# Fitting a helical minibinder to a fructose transport protein

How does a small protein grip a surface where oily side chains, acidic groups and exposed backbone lie side by side? Covering the oily parts is generally favorable, but each polar group buried along with them loses its water and needs a new partner. That is the problem posed by this site on the PTS system fructose IIA component from Selenomonas.

All structures and binding effects described here are computed, so they are plausible estimates and not measurements.

The target sequence: MFAIIVGTHGRLAEELLSSVEMIFGEVQNTAAVTFLPGEGPADITAKYEAVLEKLDTSGGVLFLVDIFGGTPYNAACRIVINNEQYGIVTGVSMPMLVDMANTQALDEGTDIRALMEKAASVGQKGIRLFHASAVNS

The starting binder, 82 residues long: SDEALSRMLTQFYLEYLRGVRAKRQSNIRKLKARAARLAVEARAGSRRAARRLARTRRNLAQTQKNLANVSRLIAAEERKLQ

Here is the predicted structure of the unmutated complex.
Amino acid sequence: MFAIIVGTHGRLAEELLSSVEMIFGEVQNTAAVTFLPGEGPADITAKYEAVLEKLDTSGGVLFLVDIFGGTPYNAACRIVINNEQYGIVTGVSMPMLVDMANTQALDEGTDIRALMEKAASVGQKGIRLFHASAVNS
Amino acid sequence: SDEALSRMLTQFYLEYLRGVRAKRQSNIRKLKARAARLAVEARAGSRRAARRLARTRRNLAQTQKNLANVSRLIAAEERKLQ
């Protein structure tokens, strides 16, 4: 079973996981990591390392972070660069996290690069547009 | 109308939730097949297969609970269309 780490500015990671559980139900082998006001890169790095010690990482680790180039992303990069079974996807969303939780629950030992591509695809497809012109002409 | 918009939005959410349910149903089928294969190996004396079987059964039980959760959400949304 691969591990999921959600890393975000503020408490978004905690709220995303809570919201996903409303639809998915209980998620397993997953942690939320916050980057709070007044913290620096060393603080979130320590949080990542702490959750990596608690999670089952034998099937790989997928980091789902908020913003490309932000501190949660950069701290994750420093960890991921040292392990070919780890990966990062940015722009974390409820559709993305729900799909990854479902994929994780199957526990099939999926290749991390394939997981990253699937997460990105689902995240993009979860963005839908609506405007009154779709129903009003 | 407000009623027509509400029905349309409910149908969009149902489409999403039904997709989630279908993935869980697929996972249940796969986990059941894996458990059956591992049970044969565990009866033959494989301690590694016995440990994997226990994990597979826990994952199956959790996935069945999660299926029940999304099915409840779907039923609630379907009632809005009646």

The binder presents two helices. The first touches the target's Ile23, Phe24, Asp99, Asn102 and Leu106, among others, while the second follows the target from Met22 to Gln28 and also reaches its Asp107. Each round makes substitutions in the parent sequence, meaning the best design so far, and is compared with it.

## N27R and K30R

In the binder's first helix, Asn27 hydrogen-bonds to the backbone of target Asn102, and both it and Lys30 rest against target Leu106. Does binding survive N27R and K30R intact?

No, it is predicted to weaken greatly, and the parent sequence stays. The binder no longer has a reliable placement on the target. Two long, charged side chains may crowd this patch, though their effects cannot be separated.

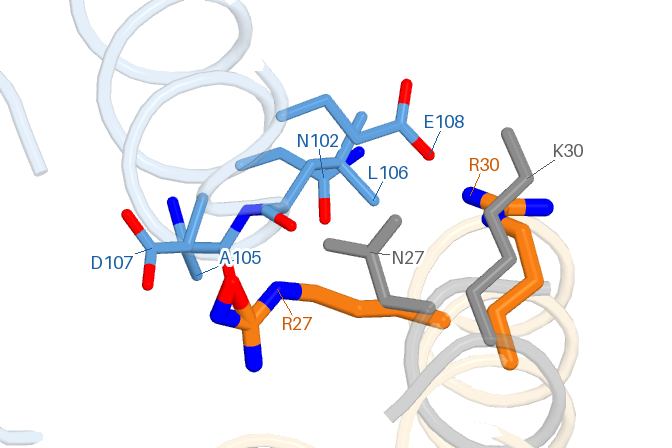
N27R and K30R near target Asn102 and Leu106, with old side chains in gray, new ones in orange and target residues in blue. Only one of the repeated predictions is pictured each time, with dashes for its possible hydrogen bonds; the discussion ignores those that don't recur across predictions.

## K23R and R34K

On the same helix, binder Lys23 forms a salt bridge with target Asp99, and binder Arg34 hydrogen-bonds to the target backbone at Leu106 and Asp107. What consequence do K23R and R34K have for binding?

Essentially none is predicted, so neither is kept. Arg23 preserves the salt bridge, Lys34 holds only the bond to Asp107, and some contacts shift elsewhere. Both positions remain positive, which probably explains the tolerance.

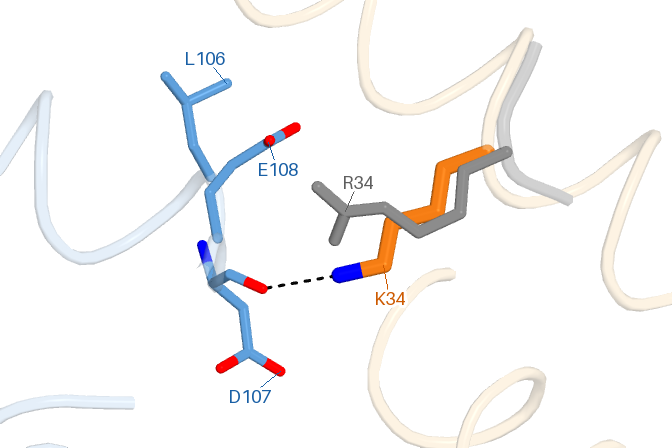
R34K beside target Leu106, Asp107 and Glu108.

## M8Q

Early in the first helix, binder Met8 lies against target Phe130 and Val135. Is M8Q good or bad for binding?

Neither, according to the prediction, and Met8 stays. The more polar glutamine only grazes Val135, which suggests that this hydrophobic contact contributes little.

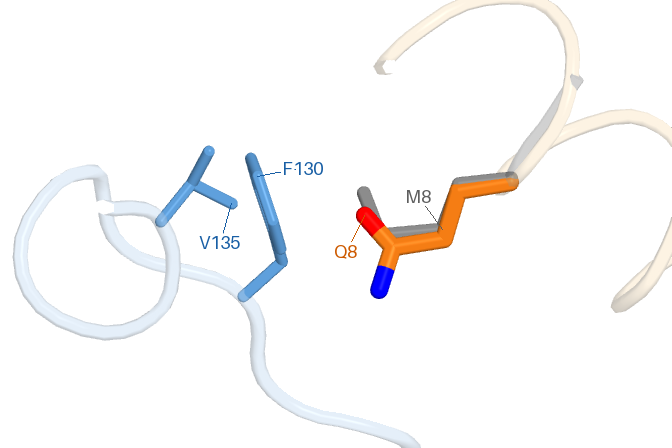
M8Q beside target Phe130 and Val135.

## K30H

Binder Lys30 leans on target Leu106 from the first helix. Gain, loss or no change from K30H?

No real change in predicted binding, so the parent sequence stands. Histidine also rests on Leu106, and its ring can presumably cover the leucine about as well as lysine's carbon chain does.

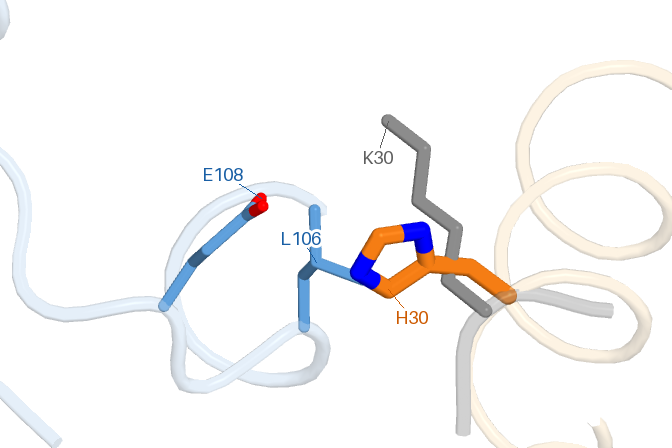
K30H near target Leu106 and Glu108.

## R55K and N59R

In the second helix, binder Arg55 forms a salt bridge with target Asp107, while binder Asn59 just brushes target Met1, Gln28, Ala105 and Asp107. Is the variant with R55K and N59R predicted to improve on the parent sequence?

No, it is a step backward and is dropped. No dependable bound arrangement emerges, so contacts cannot explain the loss or assign it to either substitution.

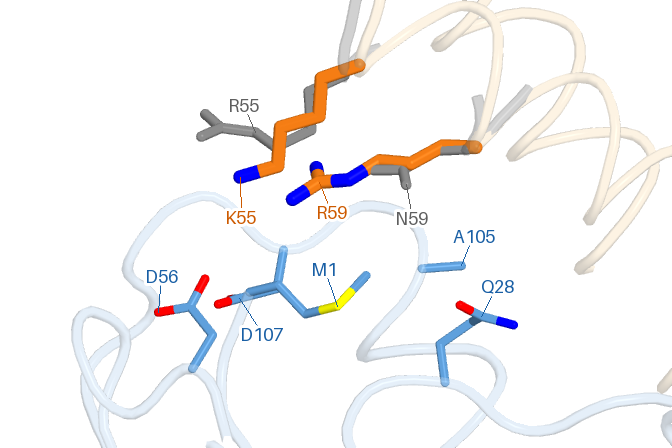
R55K and N59R near target Met1, Gln28 and Asp107.

## L31R and N69H

Binder Leu31, in the first helix, sits against target Leu106. Binder Asn69, in the second, hydrogen-bonds to the backbone of target Met22 and Ile23. Suppose L31R and N69H are swapped in: would that be an upgrade?

No, a predicted downgrade, and the pair is discarded. The binder's position on the target becomes uncertain. Putting a charge into a contact between leucines could be costly, but this round alone cannot single out a cause.

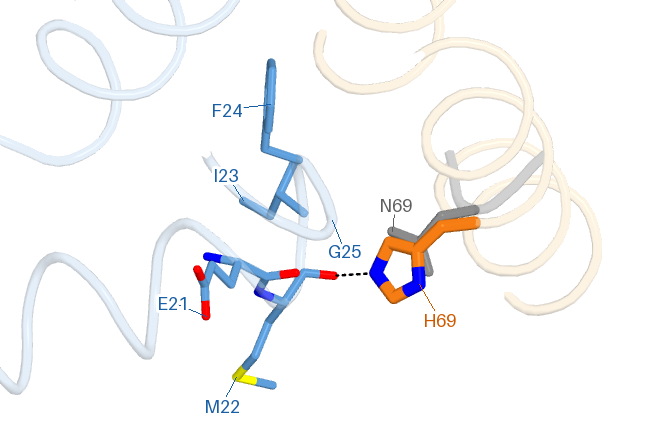
N69H alongside the target stretch from Glu21 to Gly25.

## N69H

The parent sequence still has Asn69, bonded to the backbone of target Met22 and Ile23 near the end of a target helix. Does binding survive N69H on its own?

Yes, and it is predicted to improve, so N69H is carried forward. His69 keeps the backbone bond to Met22 and also settles against target Met22 and Gly25. The ring probably helps by covering more surface while still offering a hydrogen bond. This also points to L31R as the source of the previous loss.

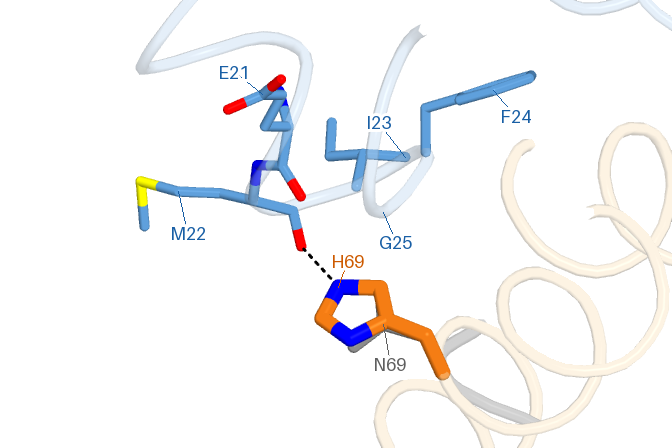
N69H with target Met22, Ile23 and Gly25.

## R47P

Binder Arg47, near the start of the second helix, has no lasting contact with the target. What does R47P do to binding?

Predicted binding is about the same, and the substitution is not kept. Pro47 also stays clear of the target. Proline often disrupts helices but is easier to accommodate in a first turn, which may be the case here.

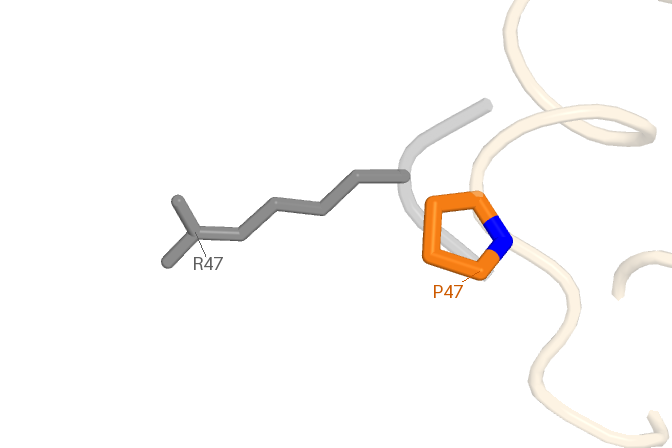
R47P, with no target residue close enough to be drawn.

## R24Q and N59R

Binder Arg24, in the first helix, lies against target Phe24 and hydrogen-bonds to its backbone. Binder Asn59 only skims the target around Met1 and Asp107. Good or bad for binding: R24Q with N59R?

Good, in the prediction, and both join the parent sequence. Gln24 keeps the backbone bond, while Arg59 reaches across to lie on Met1 and bond to the Asp107 backbone. Binder Arg34 exchanges its own bond to Asp107 for a salt bridge with target Glu108.

Arginine's reach toward this acidic loop is a plausible reason, but neither substitution is tested alone. N59R also appears in the earlier loss with R55K, so the accompanying change evidently matters.

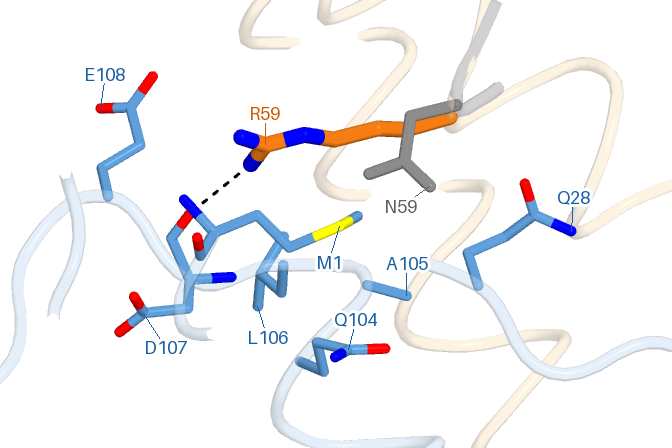
N59R among target Met1, Gln28, Asp107 and Glu108.

## R52T

In the new parent sequence, Arg52 of the second helix forms a salt bridge with target Glu108. Gain, loss or no change from R52T?

No appreciable change is predicted, and Arg52 stays. Threonine makes no steady contact with the target. The lost salt bridge may be dispensable because binder Arg34 also pairs with Glu108.

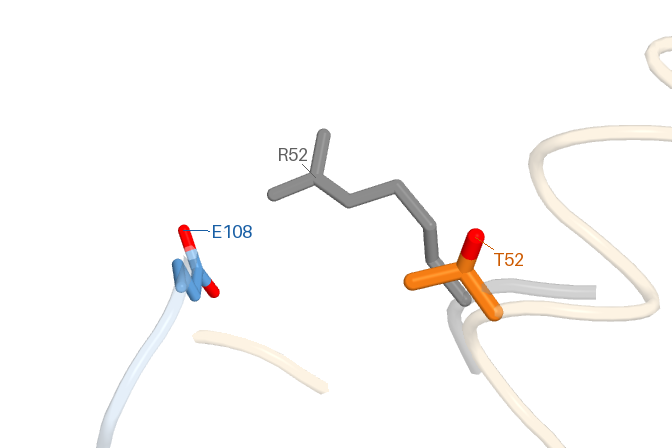
R52T near target Glu108.

## N66E

Binder Asn66, in the second helix, nestles against target Phe24 and Gly25 and hydrogen-bonds to the backbone of target Glu26. Is N66E expected to be an improvement on the parent sequence?

No, it is a large step backward in predicted binding, and Asn66 is retained. Glu66 touches Phe24 but loses Gly25 and the backbone bond, and binder Gln24 loses its backbone bond too. Glutamate is longer, is negative and cannot donate a hydrogen bond, so it probably fits poorly in a spot suited to a compact, neutral amide.

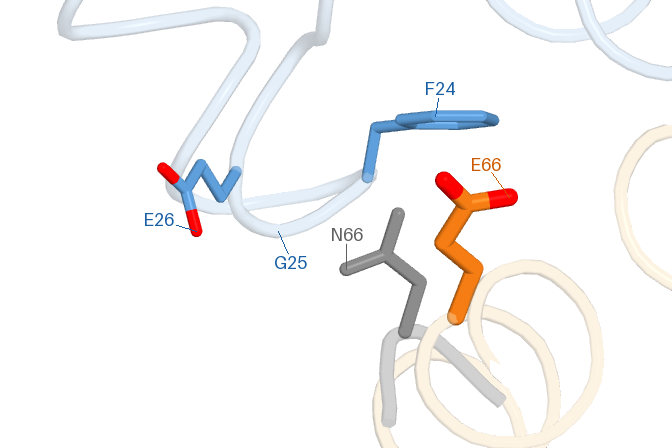
N66E beside target Phe24, Gly25 and Glu26.

## N27L

Binder Asn27 hydrogen-bonds from the first helix to the backbone of target Asn102. Suppose N27L is swapped in: would binding get an upgrade?

No, the prediction is a severe downgrade, and the parent sequence stays. Leucine presses against target Asn102, Ala105 and Leu106 but cannot make the hydrogen bond, and binder Arg59 loses its bond to target Asp107. Added nonpolar contact apparently does not repay the cost of leaving backbone unpaired. Together with the earlier variant containing N27R, this suggests a need for a short polar side chain.

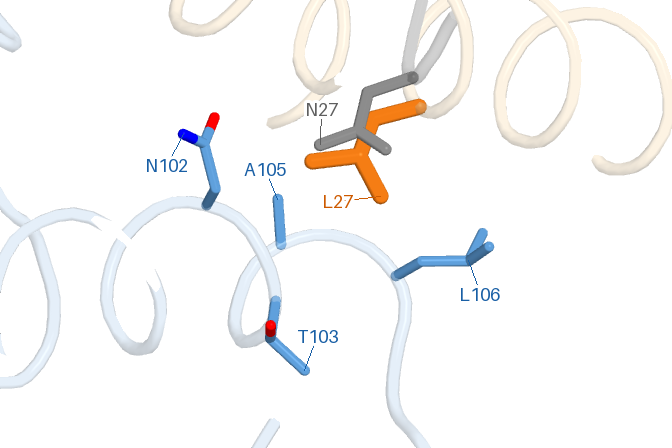
N27L among target Asn102, Ala105 and Leu106.

## N66F and L73Y

Binder Asn66 holds the target from Phe24 to Glu26, and binder Leu73, two turns farther along, covers target Ile23. Does binding survive N66F and L73Y intact?

No, it is predicted to weaken sharply, and both are dropped. The complex has no trustworthy arrangement. Phenylalanine cannot replace asparagine's hydrogen bond, and either ring might be too bulky, but the blame cannot be divided.

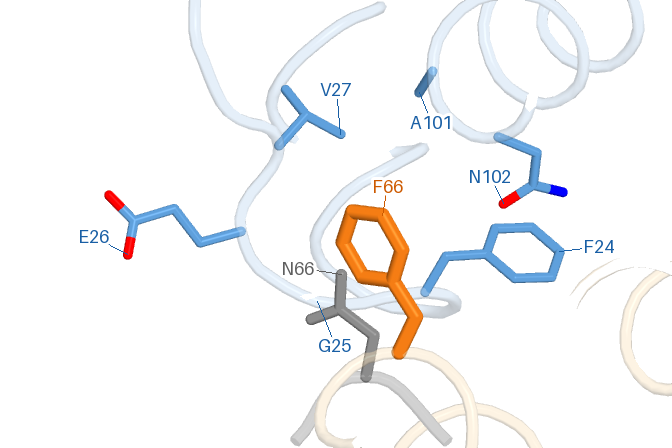
N66F near target Phe24, Gly25, Glu26 and Asn102.

## R34Y and R59K

Binder Arg34 bonds to the backbone of target Leu106 and pairs with target Glu108. Binder Arg59 lies on target Met1 and bonds to the backbone of target Asp107. What consequence do R34Y and R59K have?

Modelled binding becomes weaker, so the arginines stay. Tyr34 finds no stable contact, and Lys59 keeps Met1 but loses the backbone bond. The hold on the acidic loop probably loosens, through either or both changes, and new contacts by binder Asn27 and Gln62 do not make up for it.

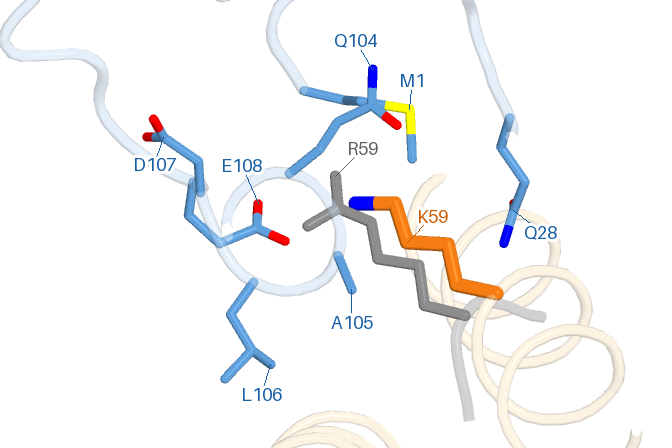
R59K near target Met1, Leu106, Asp107 and Glu108.

## R59D and Q62H

Binder Arg59 spans target Met1 and Asp107, and a turn away binder Gln62 rests on target Glu26 and Gln28. Are R59D and Q62H good or bad for binding?

Bad, by the prediction, and neither is kept. His62 preserves the glutamine's contacts and adds a bond to the Glu26 backbone, whereas Asp59 hardly reaches the target. A short, negative side chain near an acidic loop is the likelier culprit, although the pair does not prove it.

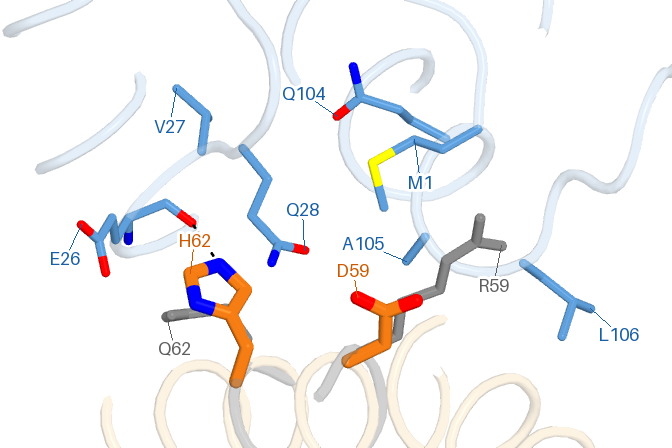
R59D and Q62H near target Met1, Glu26 and Gln28.

## T63V and N66H

In the second helix, binder Thr63 lightly touches target Ala105, while binder Asn66 meets target Phe24, Gly25 and the Glu26 backbone. Gain, loss or no change from T63V and N66H?

A predicted loss, leaving the parent sequence in place. Both new residues reproduce the old contacts, including the backbone bond, so those contacts do not explain it. Nearby, binder Gln24 loses its bond to target Phe24 and binder Gln62 lifts off target Glu26, hinting that the larger histidine may displace its neighbors.

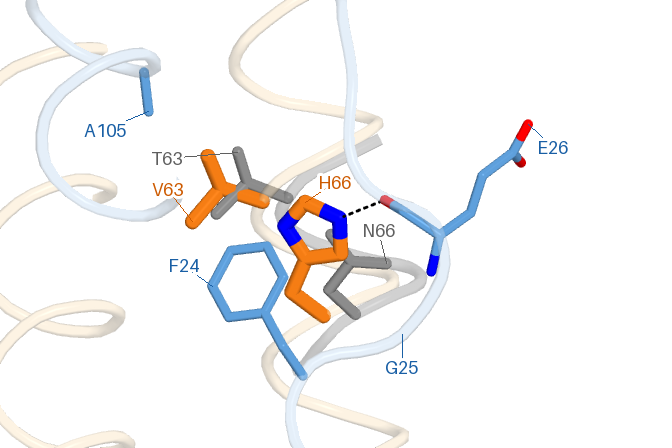
T63V and N66H with target Phe24, Gly25, Glu26 and Ala105.

## L67A and A76R

Neither Leu67 nor Ala76, both in the binder's second helix, touches the target consistently. Is the variant with L67A and A76R predicted to improve on the parent sequence?

Yes, it is an improvement, and both are carried forward. Neither new residue makes steady contact either. Elsewhere, binder Val70 comes to rest on target Phe24, and binder His69 loses a backbone bond to target Glu21. The helix may seat itself a little differently, but the contacts give no clear explanation.

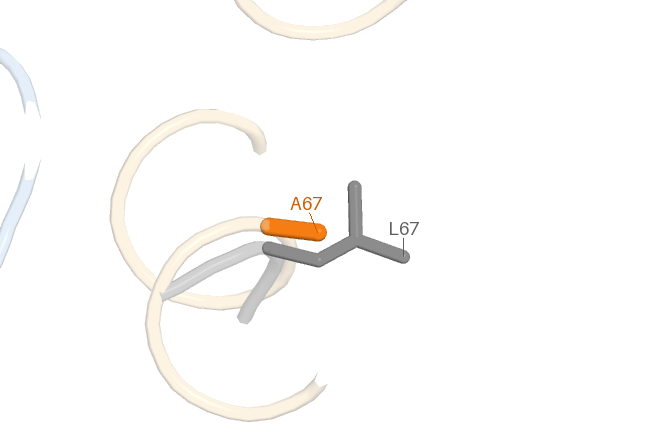
L67A, with no target residue near enough to be shown.

## The final design

The best design overall carries R24Q, N59R, L67A, N69H and A76R. It is predicted to bind far better than the starting binder, and its interface is modelled with confidence.

Its sequence: SDEALSRMLTQFYLEYLRGVRAKQQSNIRKLKARAARLAVEARAGSRRAARRLARTRRRLAQTQKNAAHVSRLIAREERKLQ

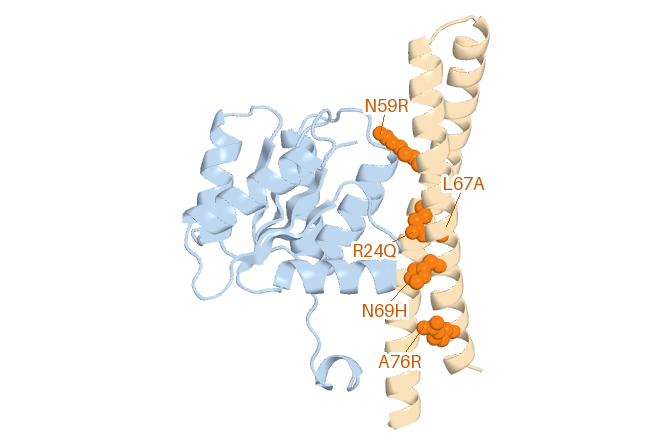
The whole final complex, with the target in pale blue, the binder in pale orange and side chains that differ from the start as orange spheres.

## What does this target want from a binder?

Above all, the predictions favor compact, neutral side chains that hydrogen-bond to the target's backbone: binder Asn27 at target Asn102, and binder Asn66 at target Glu26. Every variant that replaces either is predicted to bind worse. At binder position 69, histidine is favored over asparagine, combining a backbone bond to target Met22 with contact at Gly25. Glutamine at binder position 24 is enough to reach the backbone of target Phe24.

Toward the target's acidic loop at Asp107 and Glu108, the predictions favor long, positive side chains, with arginine at binder positions 34 and 59 and perhaps 55. This evidence comes from paired substitutions, one of which tolerates lysine at 34. Either lysine or arginine at binder position 23 can pair with target Asp99.

Nonpolar cover completes the modelled interface. Binder Leu31 is favored against target Leu106, while binder Val70 and Leu73 lie on target Phe24 and Ile23, though neither is tested alone. Binder positions 8, 47 and 52 tolerate the changes tried, position 30 accepts histidine, and Ala67 with Arg76 is favored for reasons that remain unclear.

The predictions argue against charged, bulky or purely oily side chains at binder positions 27 and 66, against arginine at 31, and against variants that give up the arginine contacts with the backbone of the acidic loop.